A glutamate, flanked by others along the same helix, lay in the middle of a largely helical site on the target, a bacterial HEPN domain-containing protein. The binder was a nanobody (VHH). All structures and outcomes were computed rather than measured, with each substitution judged from a predicted interface.

Target sequence: MICYIHILTICAESPKLLYNAALFRVRNIFTGYDKEHRTENEVEVFQEVALLQRSYPNMHVRRVISYTHLEKMMRVTENADFFSGLPRQTAQQMVKQSVTDFKNWLASLREYKKHTRKVSG

Starting nanobody: QVQLVESGGGLVQAGGSLRLSCAASGIIFSRYRMGWYRQAPGKERELVAGIFANGYFTYYADSVKGRFTISRDNAKNTVYLQMNSLKPEDTAVYYCAASSFGGDYYHYWGQGTQVTVSS

Co-folded model of the target and the binder:
């Protein structure tokens, strides 16, 4: 295992791995929300949502998962990238950034669709 | 180099039992969610059962609930699928999978083991 031999080098890359793990969940919750025939990835991520909501019945995950729910979900599922030895604030920031970036992408897509509809019509 | 090696498949009569094993190497096994998937001829691969890295949370396809049990032994880097009350519709190639969700969603896959249930 290369990770064991070069822990410092891999730890320097851990924030990017956590960001991508978090964003993966944000995307699959969004695309799999209220979907009848979920992909394998969506099925796996929604098992994590189920564990979160069983553990914290008041947390109702929406189509765009909040930072607070996502961070708690990654904790209760013991996500390896979240618990990779990063400082707590760094880990939380990476998870928060993934939600922020996804929301910004959605906003940009909505502006593009408004422009495209306007040009077409 | 990640390797997942399934064993325990074979031919069994309906109502019988089999226990599948999947030995993992090349990963920190205790950090991986493990799962069993199956693919019958002409059908899409489907989830059968999953078990989280900590071993406390498991989940099952509706078609196997109450009949199949997934478990893991982190000391042996092995995941198991106990299959009871087997039916002909359980006939498939069964695949072991490992997922860390780190970076990209990874399913490391074994080569599969055939389970055939005769009536």
């Amino acid at each position: 295992m290369i990770c064991y031999i070069h822990i410092l080098t891999i730890c320097a890359e851990s924030p990017k791995l956590l960001y991508n793990a978090a964003l993966f969940r944000v995307r699959n919750i969004f695309t799999g929300y209220d979907k009848e025939h979920r992909t394998e990835n969506e099925v796996e991520v929604f098992q994590e949502v189920a564990l979160l909501q069983r553990s914290y019945p008041n947390m109702h995950v929406r189509r765009v998962i909040s930072y607070t729910h996502l961070e708690k979900m990654m904790r209760v599922t013991e996500n390896a990238d979240f618990f990779s030895g990063l400082p707590r604030q760094t880990a939380q920031q990476m998870v928060k950034q993934s939600v922020t970036d996804f929301k910004n992408w959605l906003a940009s897509l909505r502006e593009y669709k408004k422009h495209t509809r306007k040009v077409s019509g | 180099q990640v390797q997942l090696v399934e064993s325990g498949g074979g031919l069994v009569q309906a109502g019988g039992s089999l226990r599948l094993s999947c030995a993992a190497s090349g990963i920190i096994f205790s950090r991986y969610r493990m799962g069993w998937y199956r693919q019958a001829p002409g059908k899409e691969r489907e989830l059968v059962a999953g078990i989280f890295a900590n071993g406390y949370f498991t989940y099952y396809a509706d078609s196997v609930k109450g009949r199949f049990t997934i478990s893991r032994d982190n000391a042996k880097n092995t995941v198991y699928l106990q299959m009871n009350s087997l039916k002909p519709e359980d006939t498939a190639v069964y695949y072991c999978a490992a997922s860390s969700f780190g970076g990209d969603y990874y399913h490391y896959w074994g080569q599969g083991t055939q389970v055939t249930v005769s009536s």

Numbering ran sequentially along each chain, not by an antibody scheme. Every variant was made from and compared with the baseline, the best nanobody up to that point. The first baseline was the starting design, which could not be placed on the target with confidence.

The first variant put tryptophan in place of Phe52 and phenylalanine in place of Tyr59, both in CDR2, and came out behind in the prediction. One ring grew and the other lost its hydroxyl, but neither design had a reliable pose, so no contact could account for the result.

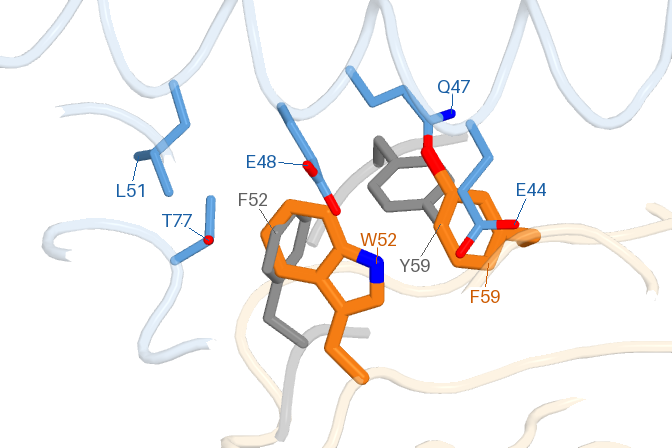
Tryptophan in place of Phe52 and phenylalanine in place of Tyr59, with old side chains gray, new ones orange, and target Glu44, Gln47, Glu48, Leu51 and Thr77 blue. Here and below, any dashes link polar atoms that lie close in one sampled model; the description keeps to bonds found in a majority of the models.

Glutamate in place of Arg33, in CDR1, was predicted to destabilize the complex. The binder's placement was uncertain before and after. Because the substitution reversed a charge, it suggested that an acid suited this position less well than a base.

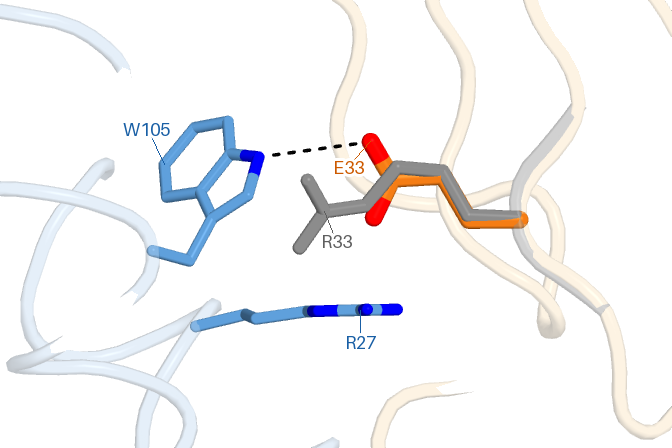
Glutamate in place of Arg33, shown with target Arg27 and Trp105.

Alanine in place of Phe52, together with glutamine in place of Tyr59, gave a predicted loss. CDR2 gave up aromatic surface of the kind often buried at interfaces, although without a dependable pose that explanation remained a guess.

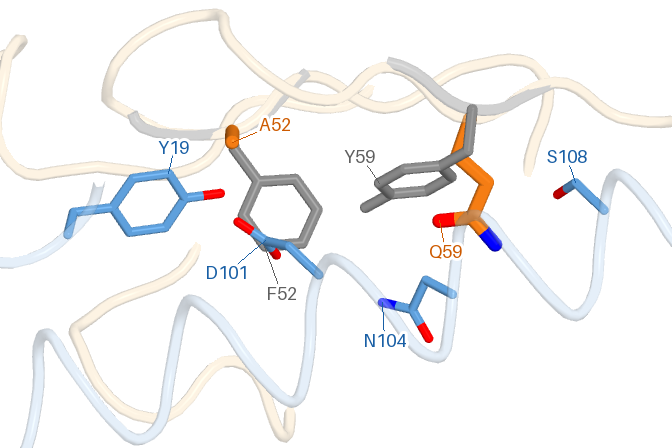
Alanine in place of Phe52 and glutamine in place of Tyr59, with target Tyr19, Asp101, Asn104 and Ser108.

With lysine in place of Arg33 and serine in place of Tyr105 in CDR3, the nanobody was expected to be a weaker binder. Lysine kept the positive charge, while serine removed a ring. The pose was still unresolved, neither change could be singled out, and the starting design remained the baseline.

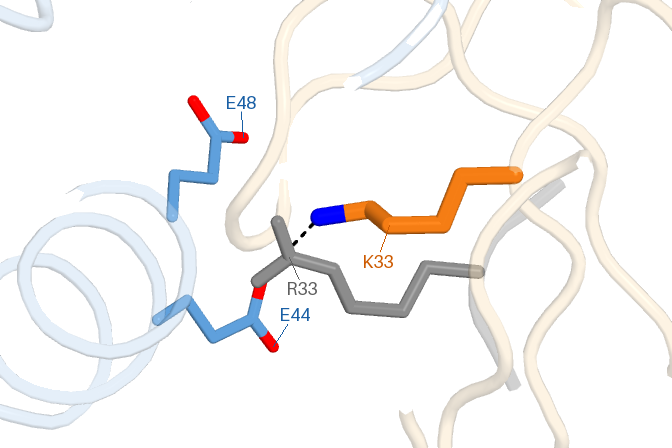
Lysine in place of Arg33, shown with target Glu44 and Glu48.

Tyrosine in place of Gly102 and arginine in place of His107, both in CDR3, were predicted to stabilize the complex greatly. A well-defined pose emerged. Tyr102 lay against target Leu17, Leu18 and Phe82, offering a ring to a hydrophobic patch where glycine had no side chain to offer. Arg107 formed a salt bridge with target Glu40 and a hydrogen bond with target Asn41. Both matched their surroundings chemically, so the credit could not be divided. The pair entered the baseline.

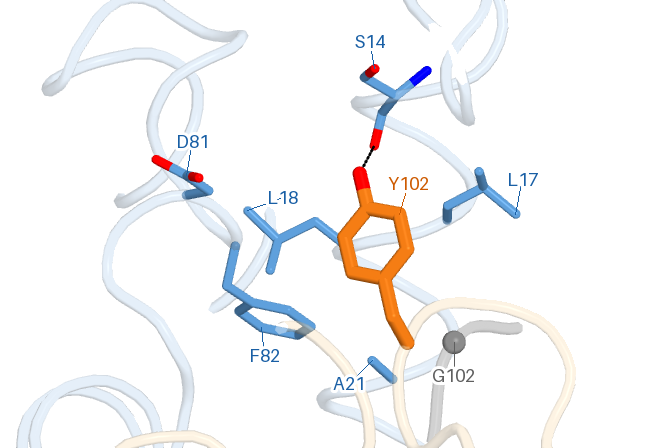
Tyrosine in place of Gly102, with target Leu17, Leu18, Ala21 and Phe82.

Next came tyrosine in place of Arg31 in CDR1 and leucine in place of Tyr59, a large predicted loss. Arg31 had only grazed target Asp81, whereas Tyr59 had hydrogen-bonded to target Glu44 and rested against both it and Gln47. The variant could no longer be placed reliably. Leucine's inability to make that hydrogen bond was a plausible cause, though it was not tested alone.

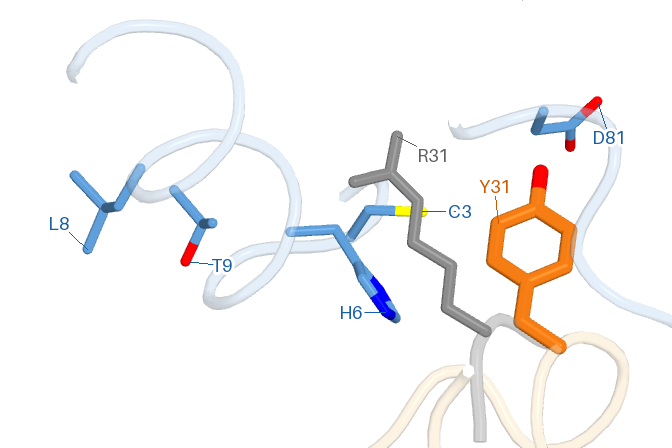
Tyrosine in place of Arg31, with target Cys3, His6, Leu8, Thr9 and Asp81.

A variant with tryptophan in place of Phe52 and lysine in place of Gly103 in CDR3 came out far behind in the prediction. In the baseline, Phe52 had nestled among target Gln47, Glu48, Leu51 and Thr77, and Gly103 had shared a main-chain hydrogen bond with target Leu17. No trustworthy pose survived. The larger ring may have crowded its neighbours, or lysine may have disturbed the loop.

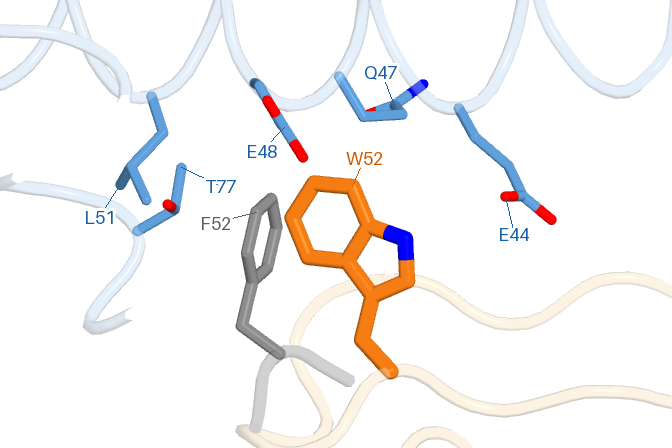
Tryptophan in place of Phe52, with target Glu44, Gln47, Glu48, Leu51 and Thr77.

Leucine in place of Ser99, near the start of CDR3, brought a predicted gain. Serine had made no lasting contact with the target, while leucine reached target Glu44 and pressed against it. Glutamate carries nonpolar methylene groups beneath its charged tip, and the longer side chain may have helped by covering them. Leu99 was carried forward.

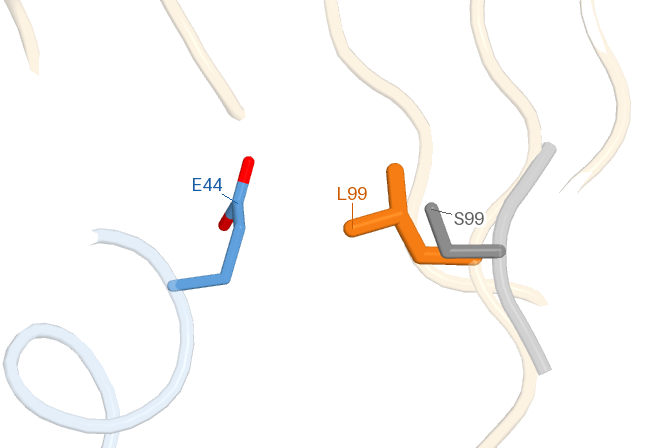
Leucine in place of Ser99, shown with target Glu44.

Phenylalanine in place of Tyr105 and glycine in place of Tyr106 yielded what was expected to be a stronger binder. Neither tyrosine had engaged the target consistently. Phe105 now settled against target Phe24, Asn41, Glu44 and Val45, while Gly106 had no regular partner. Losing the hydroxyl may have made the ring easier to bury, and glycine may have freed CDR3 to present it. Both substitutions joined the baseline.

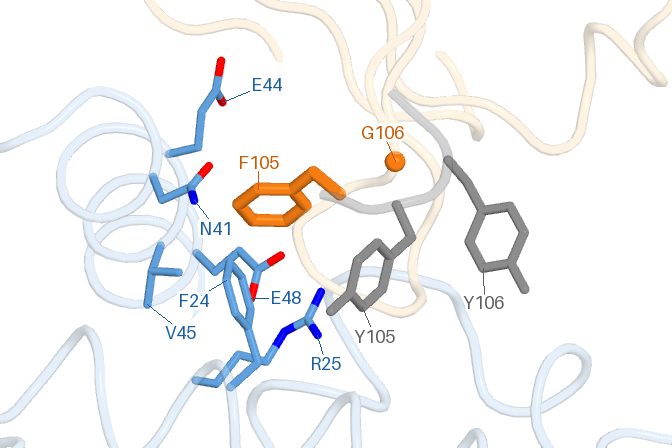
Phenylalanine in place of Tyr105 and glycine in place of Tyr106, with target Phe24, Asn41, Glu44 and Val45.

Tyrosine in place of Arg33, paired with aspartate in place of Tyr59, was predicted to destabilize the complex severely. Despite lying near the like charge of target Arg25, Arg33 had formed salt bridges with target Glu44 and Glu48 and a hydrogen bond to the Glu44 backbone. Tyr59 had also bonded to that glutamate. The variant had no clear pose, plausibly because it removed a positive charge and added a negative one beside an acidic helix.

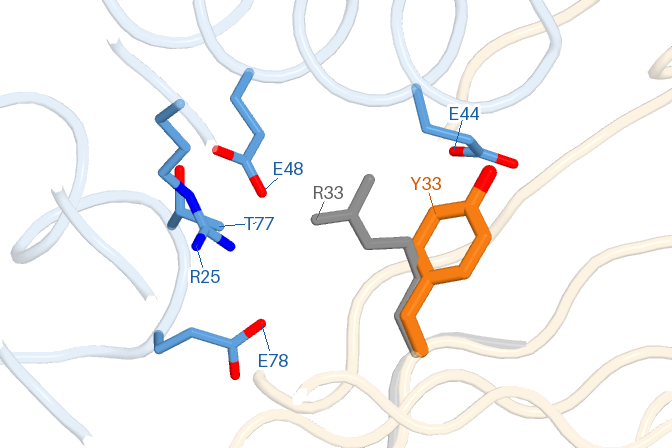
Tyrosine in place of Arg33, with target Arg25, Glu44, Glu48, Thr77 and Glu78.

On its own, tyrosine in place of Phe52 produced a predicted loss. The ring still lay against target Leu51 and Thr77 but no longer against Glu48, and binder Arg33 lost its hydrogen bond to the backbone of target Glu44. Since only a hydroxyl had been added, the position appeared to have little tolerance for extra length or polarity.

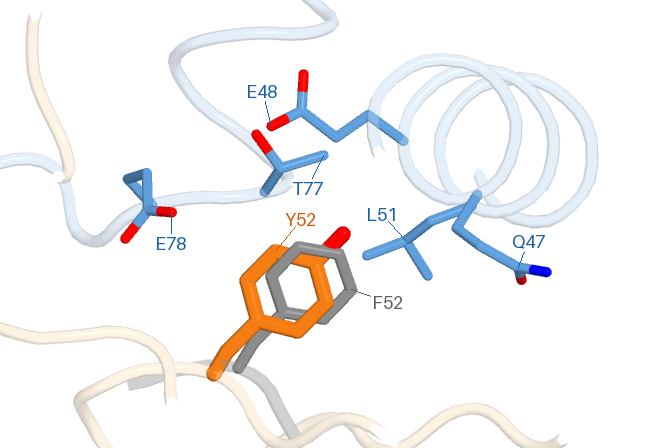
Tyrosine in place of Phe52, with target Gln47, Glu48, Leu51 and Thr77.

Isoleucine in place of Phe52 and asparagine in place of Tyr56, also in CDR2, left the prediction about level. Ile52 only brushed target Leu51 and Val76, in contrast to the closer packing of phenylalanine. Asn56 lightly touched target Arg54, where tyrosine had made no persistent contact. The looser fit carried no evident net cost, but the variant was not adopted.

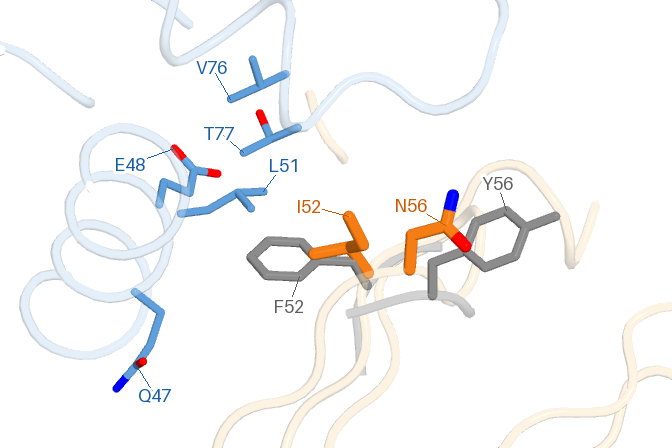
Isoleucine in place of Phe52 and asparagine in place of Tyr56, with target Glu48, Leu51, Val76 and Thr77.

With proline in place of Tyr59, the design was expected to be a much weaker binder. Proline kept contact with target Gln47 but lost the hydrogen bond and packing with Glu44, and the pose shifted. Binder Phe57 picked up target Gln47, yet binder Arg33 lost its bond to the target Glu44 backbone, and binder Phe101 and Phe105 drew away from target Glu78 and Asn41, respectively. Both the missing phenol group and proline's constraint on the backbone could have contributed.

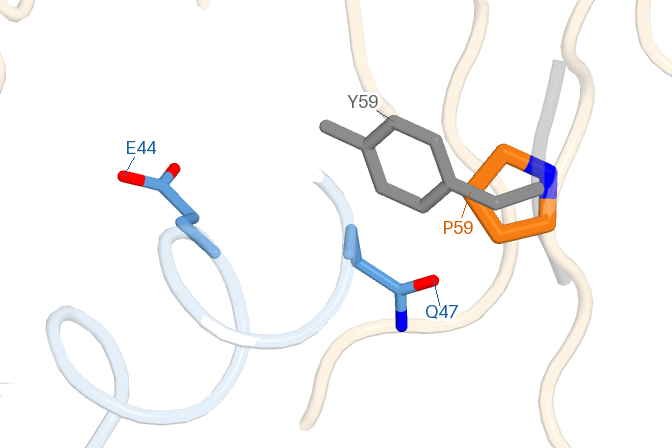
Proline in place of Tyr59, shown with target Glu44 and Gln47.

Asparagine in place of Tyr56, this time with glutamate in place of Gly103, made little predicted difference. Asn56 gained a backbone hydrogen bond with target Arg54, and binder Phe57 gained packing against target Gln47 and Ala50. Gly103 had by now only skimmed target Phe24, and Glu103 found no steady partner. Binder Arg107 lost a hydrogen bond to the backbone of target Glu40. These changes may have offset one another, and the baseline stood.

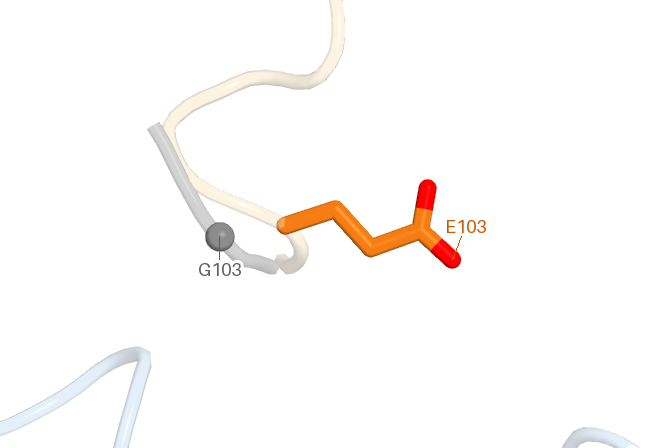
Glutamate in place of Gly103, with no target residue near enough to be drawn.

Tried alone, isoleucine in place of Phe52 came out roughly even in the prediction and was not kept. Packing against target Glu48, Leu51 and Thr77 gave way to glancing contact with Leu51 and Thr77, and binder Arg33 lost its bond to the target Glu44 backbone. Tyrosine had lost that same bond and the Glu48 contact, so those losses did not explain its poorer result. A nonpolar side chain of moderate size seemed to matter more.

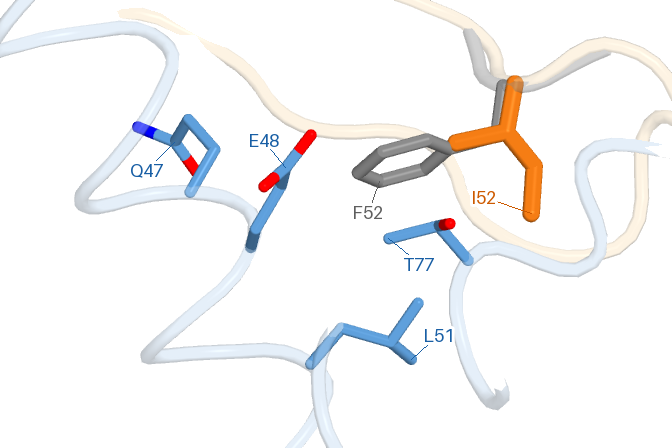
Isoleucine in place of Phe52, with target Gln47, Glu48, Leu51 and Thr77.

Glutamate in place of Phe52 and tryptophan in place of Tyr59 led to a large predicted loss. The old residues had lain along the target helix bearing Glu44, Gln47, Glu48 and Leu51, and without them the pose became uncertain. Glu52 may have been repelled by target Glu48, and tryptophan may have been unable to reproduce tyrosine's bond to target Glu44. Their effects could not be separated.

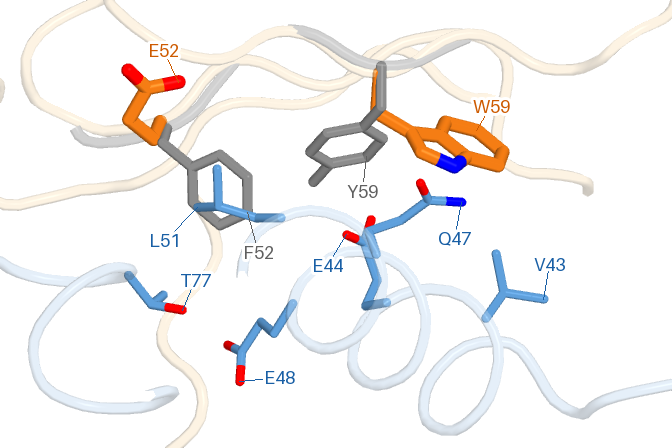
Glutamate in place of Phe52 and tryptophan in place of Tyr59, with target Glu44, Gln47, Glu48 and Leu51.

Histidine in place of Arg31 was predicted neither to stabilize nor to destabilize the complex appreciably. In this baseline, Arg31 had leaned on target Met1 and formed a salt bridge with target Glu13, and histidine maintained neither contact. Both partners sat in loops, where mobility and exposure to water may have made the pairing worth little. Arg31 stayed.

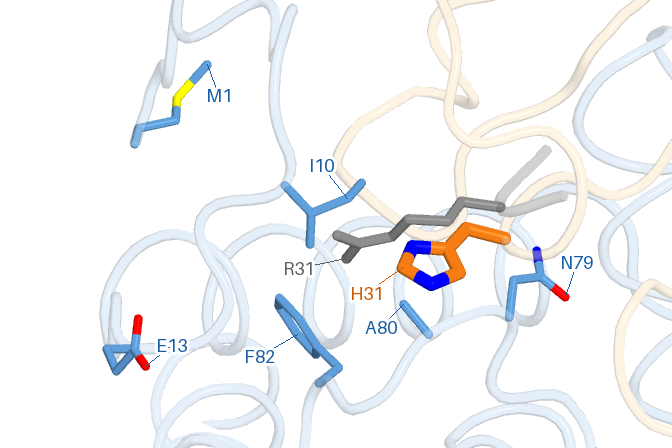
Histidine in place of Arg31, with target Met1, Ile10, Glu13 and Phe82.

Tyrosine in place of Phe105, combined with tyrosine in place of Arg107, fell behind in the prediction. Tyr105 kept contact with target Phe24 but left Asn41, Glu44 and Val45 for Asn20 and Ala21, hydrogen-bonding to the Ala21 backbone. Tyr107 preserved arginine's hydrogen bonds to target Asn41 and the Glu40 backbone, though not its charge. Either the displaced ring or the missing charge could have been responsible.

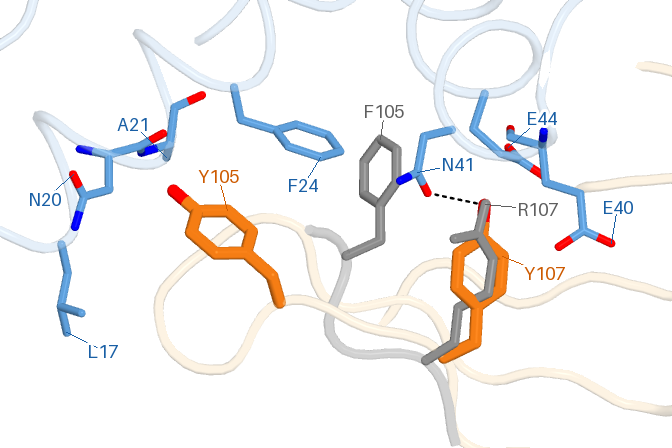
Tyrosine in place of both Phe105 and Arg107, with target Asn20, Ala21, Phe24, Glu40, Asn41 and Glu44.

The best design overall carried leucine in place of Ser99, tyrosine in place of Gly102, phenylalanine in place of Tyr105, glycine in place of Tyr106 and arginine in place of His107, all in CDR3. It had a confidently modelled interface and was expected to be a far stronger binder than the start.

Final nanobody: QVQLVESGGGLVQAGGSLRLSCAASGIIFSRYRMGWYRQAPGKERELVAGIFANGYFTYYADSVKGRFTISRDNAKNTVYLQMNSLKPEDTAVYYCAALSFYGDFGRYWGQGTQVTVSS

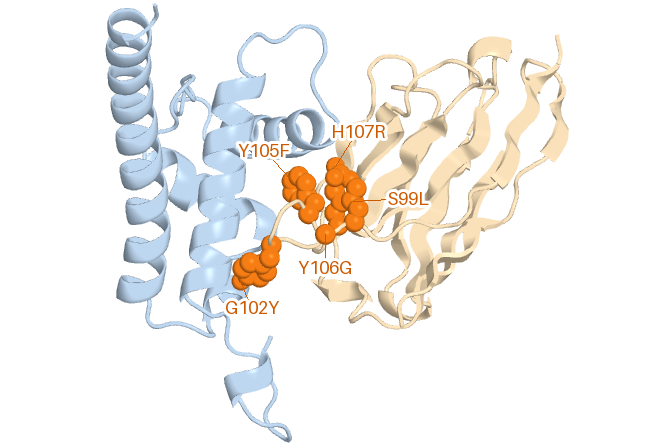
The whole final complex, with the target pale blue, the binder pale orange and the side chains that differ from the start as orange spheres.

The predictions favored a binder that met the target's acidic helix, at Glu40, Glu44 and Glu48, with positive charges and hydrogen-bond donors. Binder Arg33, Tyr59 and Arg107 filled that role, alongside the untested framework residues Tyr37 and Arg45, while Leu99 added nonpolar packing against target Glu44. They also favored CDR3 rings on the neighbouring hydrophobic surfaces: Tyr102 on target Leu17, Leu18 and Phe82, and Phe105, followed by glycine, on target Phe24 and Val45. Each of those rings arrived with a second substitution, so its own share was uncertain. Binder Phe101, against target Met74, Phe82 and Phe83, and binder Phe57, against target Leu51 and Arg54, extended the packing but were never varied.

At binder position 52 the predictions preferred phenylalanine or isoleucine, while positions 31, 56 and 103 tolerated histidine, asparagine and glutamate, respectively, in the final design. The clearest things to avoid were glutamate at 33, tyrosine at 52 and proline at 59. More broadly, every variant that replaced Arg33 or Tyr59, alone or with another substitution, was a predicted loss.